The target is the head-to-tail stopper: MERIDEDTVTFVKIGKGGRSDRGIPQAVEESSEDVEWCSFQPLGVHYHVTDVSLPDATDRCLAPPVPAAIECKAGDKLTFHGVSHLVLGVRDHWDKGKLQHLTVITKRWEQ

The starting binder is a nanobody, numbered sequentially along its chain: DVQLVESGGGLVQPGGSLRLSCAASESSFSLYHMAWYRQGPGEQRELVAVINSRGKTRYADSVKGRFTISRDNAKNMVYLLMSNLRPEDTAVYYCNRLYGEPWGQGTQVTVSS

Predicted starting complex, target first:
């Protein structure tokens, strides 16, 4: 990985459809997409998460309403500056009937 | 509480220039990515330009090469220099932290011959 932009986060979809050679369900990385215009922040910076208590959460990613971000769900992965983050939850932010952005709550991979 | 005051809008002819200013009251201003958005008549608010906490910039394709975002962290100011303005740039322009709330009043830019 060459230079990583401050505003670009890789969204990695994690699927349930993988199977081992013996047919046992396995999680797989289905796709990834770089999403520009993100803001990746430690928790506590002007967002209070007391109503959504995820005690392991460390960071959040504010993302534009593009397909990769809209489809993001708990269990997916984000990669930022070479560091992986597990998605714990996603919140929609609406204004005047339009989806404005998403907040993806994460924790660091491998602490 | 965050207060954002946009100014510098006005009526301008096509090909003209304007410089928008944004004053923020946030004590942690230098830590945020700051952005300009715009909302045209009957349209949804769209991101126009962003400047990250270290001064790196990105632009929407529609304004690339014509608009320049800058910041002065010592004064808690963000600027948008708009050059070679076109009628489709007509909008209310808002500044904010990238994906921040709440919104200020905005400043109207009207490009008309």
């Amino acid at each position: 990985m060459e230079r990583i932009d401050e505003d670009t986060v890789t969204f990695v979809k994690i699927g349930k459809g993988g199977r081992s050679d013996r047919g046992i369900p396995q999680a797989v990385e289905e796709s990834s997409e770089d999403v520009e215009w993100c803001s990746f922040q430690p928790l506590g910076v002007h967002y209070h998460v007391t109503d959504v208590s995820l005690p392991d959460a460390t960071d959040r990613c504010l993302a534009p309403p593009v397909p990769a971000a809209i489809e993001c769900k708990a269990g997916d992965k984000l990669t930022f500056h070479g560091v992986s983050h597990l998605v714990l939850g996603v919140r929609d932010h609406w204004d005047k009937g339009k989806l404005q952005h998403l907040t993806v709550i994460t924790k660091r991979w491998e602490q | 509480d965050v207060q954002l005051v946009e100014s510098g809008g006005g009526l301008v002819q096509p090909g003209g220039s304007l410089r928008l200013s944004c004053a923020a009251s946030e004590s942690s201003f230098s830590l945020y990515h700051m952005a300009w958005y715009r909302q045209g008549p009957g349209e949804q608010r769209e991101l126009v330009a962003v400047i990250n906490s270290r001064g790196k910039t990105r632009y929407a394709d529609s304004v690339k090469g014509r608009f320049t975002i800058s910041r002065d962290n010592a004064k808690n100011m963000v600027y948008l220099l708009m050059s070679n303005l076109r009628p489709e740039d007509t909008a209310v322009y808002y500044c904010n932290r990238l994906y921040g709330e709440p919104w200020g009043q905005g400043t109207q830019v009207t490009v008309s011959s």

None of these binders has been made or assayed, so every structure and every effect on binding is a prediction.

What happens with L98E, in CDR3, where the binder's Leu98 rests against the target's Ser39? The variant is predicted to bind more weakly than the starting design, which remains the reference. It cannot be placed reliably on the target, perhaps because a charge is costly to bury where leucine fits.

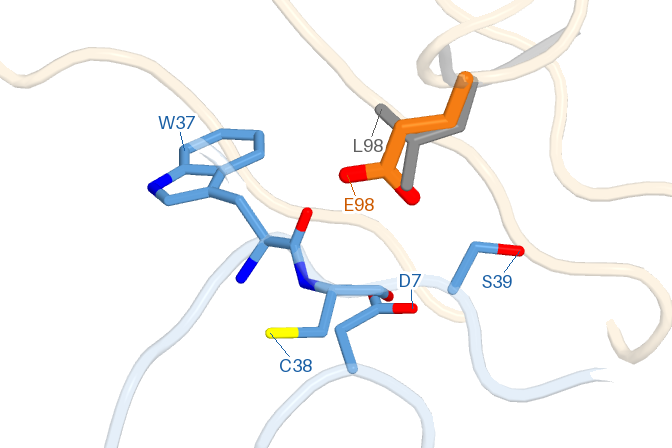
L98E overlaid on the reference pose near target Trp37 and Ser39, with the old side chain gray, the new one orange and target residues blue. Only one of the repeated predictions is pictured each time, with dashes for its possible hydrogen bonds; a bond that most other predictions lack is treated as absent in the text.

How does V50P fare, given that Val50 in CDR2 lies against the target's Trp37? Predicted affinity increases, and this variant becomes the reference. Pro50 keeps the tryptophan contact while the pose shifts: the binder's His33 reaches target Asp7, and its Gln44 hydrogen-bonds to the backbone of target Lys96, although some other contacts go. The compact, rigid ring may seat the binder better.

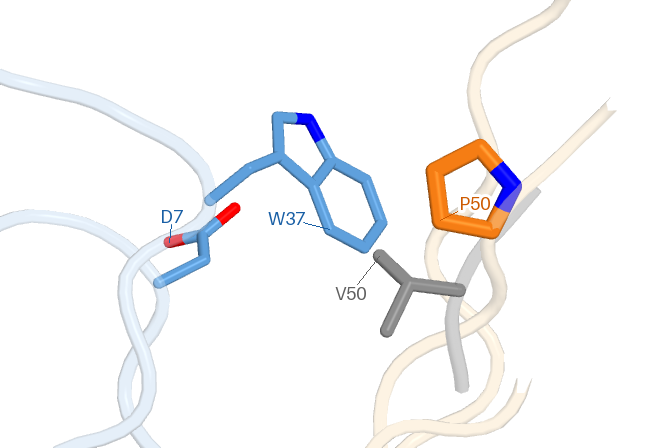
V50P beside target Asp7 and Trp37.

Ser53 in CDR2 has no lasting contact with the target, so what does S53R do? It is predicted to strengthen binding and joins the reference. Arg53 only grazes target Glu6, but the binder's Asn52 gains a hydrogen bond to target Asp7, and its Leu98 meets Trp37. A positive charge plausibly suits this acidic target loop.

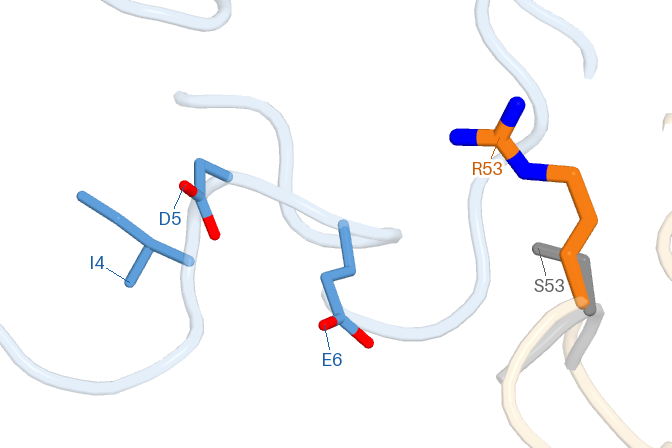
S53R with target Ile4, Asp5 and Glu6.

What about I51L, at a CDR2 residue that only brushes the target's Trp37? Predicted affinity decreases, so Ile51 stays. Leucine touches just as lightly, but nearby contacts reshuffle: the binder's Asn52 and Lys56 lose their bonds to target Asp7, while its His33 and Arg53 gain them. The altered branching may reposition CDR2.

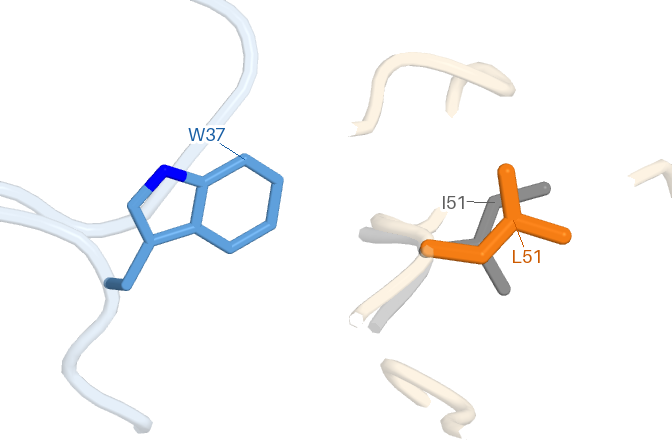
I51L next to target Trp37.

Arg54 in CDR2 lies along the target's Glu6 and forms a salt bridge with it; what follows from R54H? The variant is predicted to bind more weakly and is set aside. His54 finds no stable partner. Shorter and mostly uncharged, it probably gives up the salt bridge without supplying a replacement.

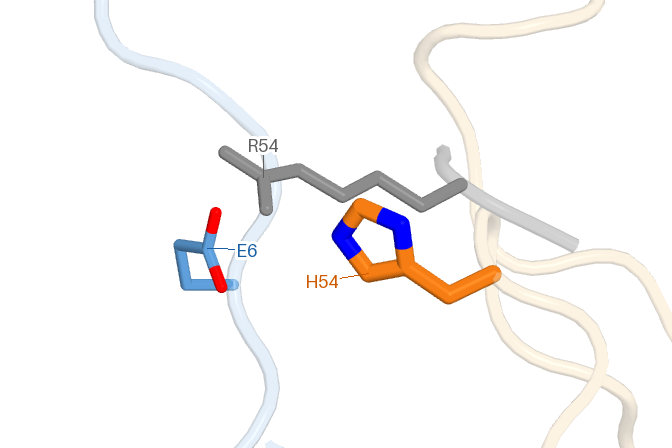
R54H near target Glu6.

What if Y32W, P50K, N52S and E101K arrive together? In the reference, Tyr32 in CDR1 skims target His46, Pro50 and Asn52 touch target Trp37, Asn52 also bonds to Asp7, and Glu101 in CDR3 has no regular partner. Predicted affinity falls sharply, and none is kept. In a shifted pose, Trp32 meets target Gln41, Lys50 and Ser52 contact Trp37, and Lys101 bonds to the backbone of target Trp94. The binder's framework residues Gln44 and Arg45 lose contacts, but no single substitution can be blamed.

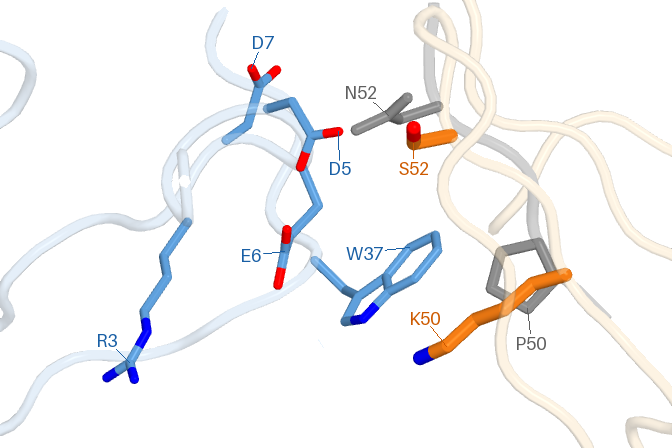
N52S and P50K with target Asp5, Glu6, Asp7 and Trp37.

Does T57L matter, when Thr57 in CDR2 makes only glancing contact with the target's Trp37? It is predicted to weaken binding, so threonine remains. Leu57 is equally peripheral, and the contacts do not explain the loss.

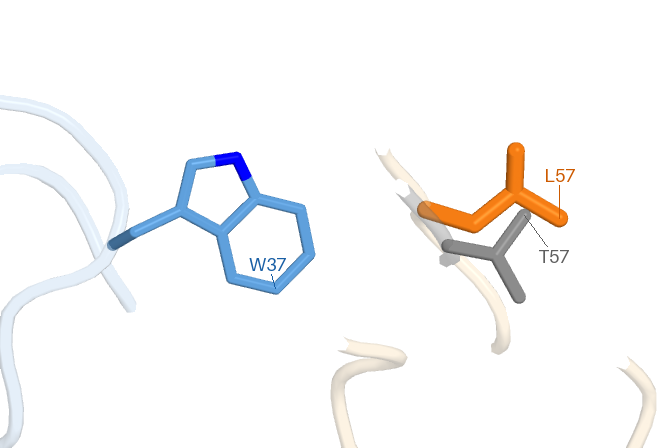
T57L beside target Trp37.

What comes of Y32R, replacing the tyrosine that skims the target's His46? Predicted affinity is essentially unchanged, and the reference stands. Arg32 holds no consistent contact, and the bond from binder Asn52 to target Asp7 disappears. Neither that bond nor the tyrosine seems essential.

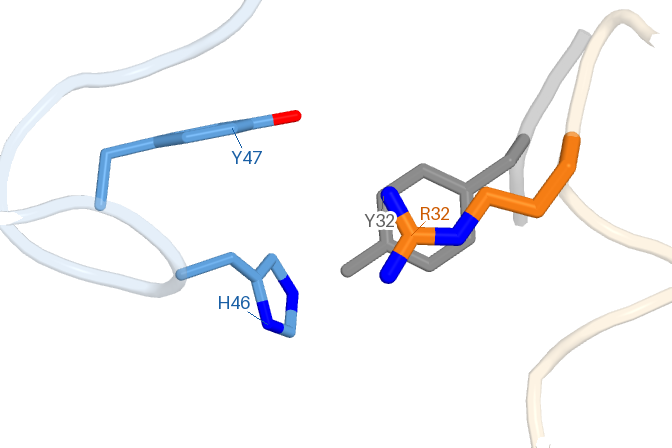
Y32R near target His46 and Tyr47.

How does P50A compare with the proline resting on the target's Trp37? This variant is predicted to bind more weakly, and Pro50 is retained. Alanine still reaches the tryptophan, but the binder's Lys56 loses its salt bridge to target Asp7. Since proline also outperforms valine, its particular shape or backbone restraint probably matters more than size alone.

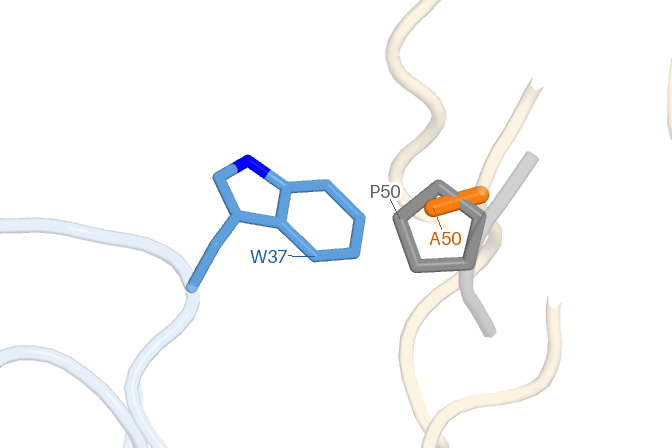
P50A against target Trp37.

His33 in CDR1 sits against the target's Asp7 and Ser39, so what is the effect of H33R? Predicted affinity drops steeply, and the reference is unchanged. No dependable binding arrangement emerges. Despite the acidic neighbor, arginine may be too long, or too costly to bury, in this spot.

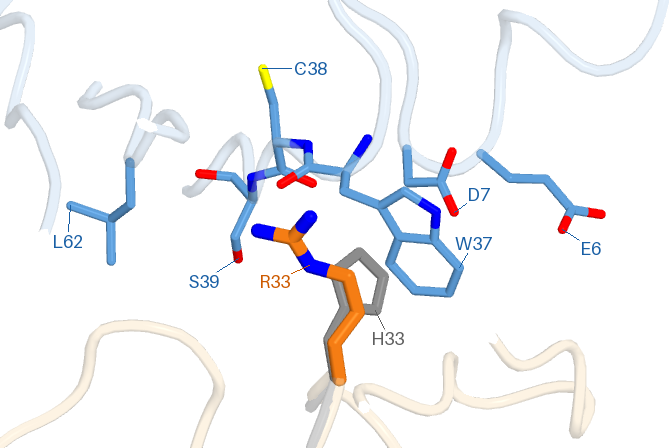
H33R overlaid on the reference pose, among target Asp7, Trp37 and Ser39.

What do H33Y, P50I, N52H and Y99F do together? His33, Pro50 and Asn52 cover target Asp7, Ser39 and Trp37 between them. Tyr99 in CDR3 hydrogen-bonds to the Trp37 backbone and nestles against target Leu62, Ala63, Pro64 and His101. The combination is predicted to bind far more weakly and is dropped. Its position on the target is uncertain. Crowding, or phenylalanine's lack of a hydroxyl, could contribute, but the effects cannot be separated.

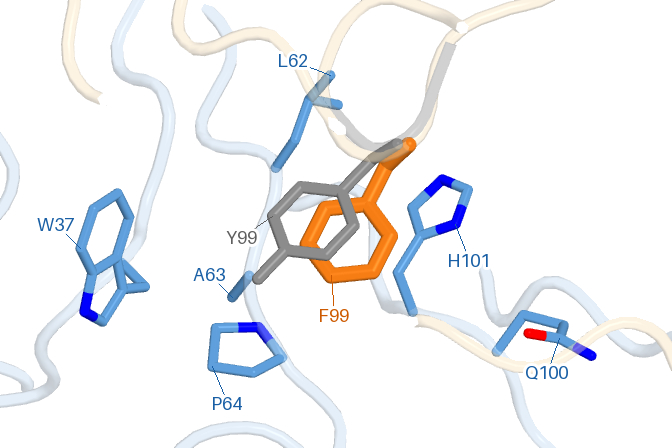
Y99F overlaid on the reference pose, with target Trp37, Leu62, Pro64 and His101.

What does I51E bring to the position where isoleucine brushes the target's Trp37? It is predicted to weaken binding and is not adopted. Glu51 remains marginal, while target Asp7 gains a hydrogen bond from binder His33 and loses its salt bridge with Lys56. As with leucine, the effect looks indirect, perhaps through the support this position gives CDR2.

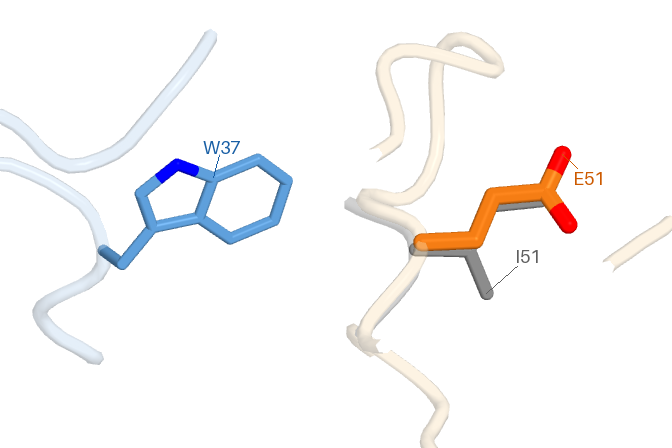
I51E next to target Trp37.

How about N52S, K56V, R97W and Y99K combined? Asn52 and Lys56 both engage target Asp7 and Trp37, Arg97 in CDR3 has no persistent contact, and Tyr99 occupies the patch around target Leu62. Predicted affinity decreases greatly, leaving the reference as it is. The variant has no trustworthy placement. Swapping an aromatic ring for a charge in a largely nonpolar patch is one possible cause among several.

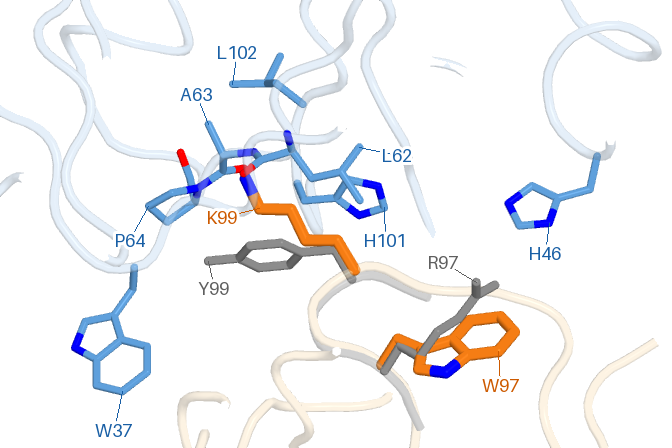
Y99K and R97W overlaid on the reference pose, near target Trp37, His46, Leu62 and His101.

What does Y99Q do alone, replacing the tyrosine that bonds to the target's Trp37 backbone and lies against Leu62 through Pro64? The variant is predicted to bind much more weakly, so Tyr99 stays. The modelled complex is unreliable. Glutamine can form hydrogen bonds, but probably lacks the reach and broad surface to do tyrosine's job.

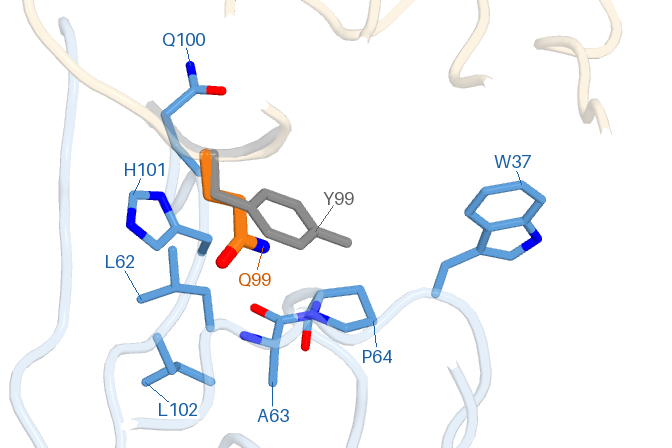
Y99Q overlaid on the reference pose, with target Trp37, Leu62, Pro64 and His101.

What results from H33M, I51L, N52G and R54Y together? Beforehand, His33 touches target Asp7 and Ser39, Ile51 brushes Trp37, Asn52 engages Asp7 and Trp37, and Arg54 pairs with Glu6. The variant is predicted to bind more tightly and becomes the reference. Met33 adds target Glu6 to the histidine's contacts, while Leu51 and Gly52 touch the target only lightly. Tyr54 lies along target Arg3, Ile4 and Asp5, bonding to Asp5 through its own backbone, and binder Arg53 gains hydrogen bonds to Ile4 and Asp5. Glycine may let CDR2 settle closer to this loop, but credit belongs to the set, especially as I51L alone lowers predicted affinity.

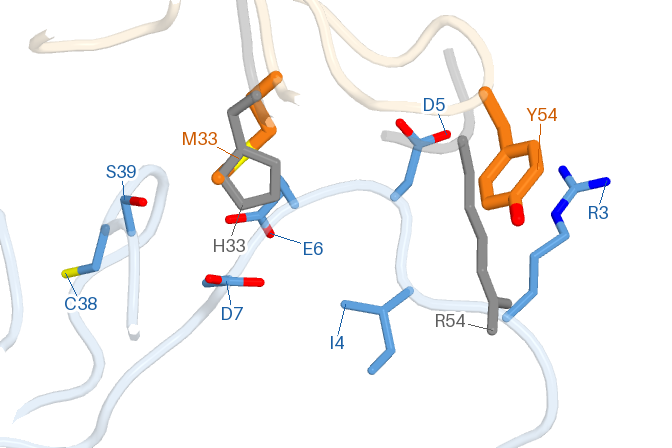
H33M and R54Y along target Arg3 through Asp7 and Ser39.

Where do M33A, G52N, R53Y and Y99W lead? Met33 touches target Glu6, Asp7 and Ser39, Gly52 grazes Asp5 and Trp37, Arg53 bonds to Ile4, Asp5 and Asp7, and Tyr99 fills its usual patch. Together they are predicted to weaken binding severely, and all are rejected. Trp99 preserves most of the tyrosine's contacts, and Ala33 and Asn52 still meet the acidic loop. However, Tyr53 merely leans on target Arg3, and the binder's Gln44 and Arg45 lose contacts. Losing the Arg53 bonds is a plausible cause, though it is not isolated.

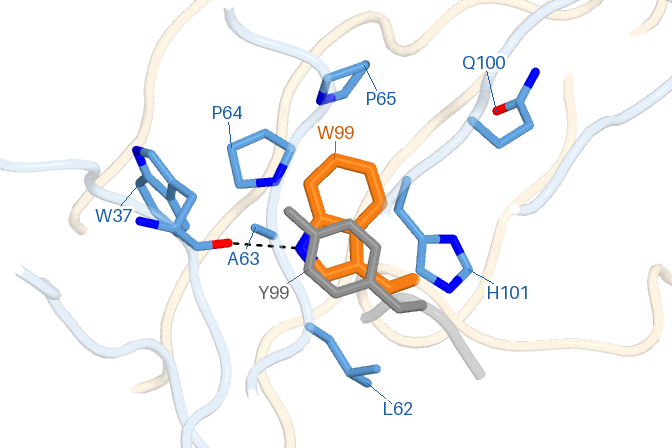
Y99W among target Trp37, Leu62, Pro64 and His101.

The best design carries H33M, V50P, I51L, N52G, S53R and R54Y. It is predicted to bind far more tightly than the start, with moderate confidence in its interface: DVQLVESGGGLVQPGGSLRLSCAASESSFSLYMMAWYRQGPGEQRELVAPLGRYGKTRYADSVKGRFTISRDNAKNMVYLLMSNLRPEDTAVYYCNRLYGEPWGQGTQVTVSS

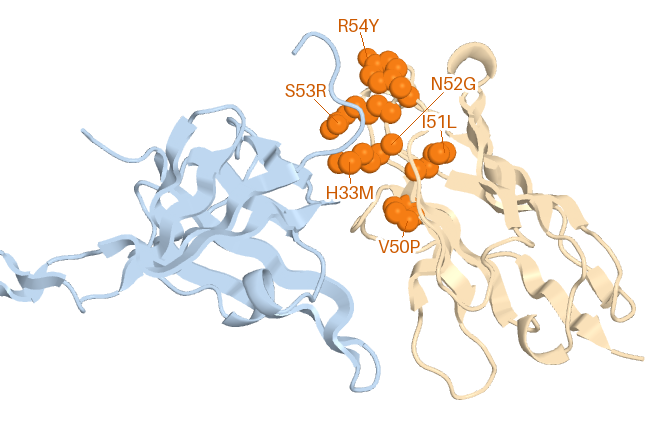
The final complex, with the target pale blue, the binder pale orange and side chains that differ from the start as orange spheres.

What, then, does this target want? The predictions favor a binder that surrounds the target's Trp37, using proline at position 50, leucine at 98, and the long side chains of Lys56 and Arg58. They favor tyrosine at 99, bonding to the Trp37 backbone while covering target Leu62 through Pro64 and His101. The binder's Gln44 and Arg45 add framework contacts around target Lys96, Lys98 and Gln100.

Along the target's loop from Arg3 to Asp7, the predictions favor positive charge at binder positions 53 and 56 and backbone hydrogen bonds from CDR2, with Met33, Leu51, Gly52 and Tyr54 supported only as a group. They argue against arginine at 33, alanine at 50, glutamate at 51 or 98, histidine at 54, leucine at 57 and glutamine at 99. Even positions that hardly meet the target, such as 51 and 57, can cost predicted affinity when changed alone.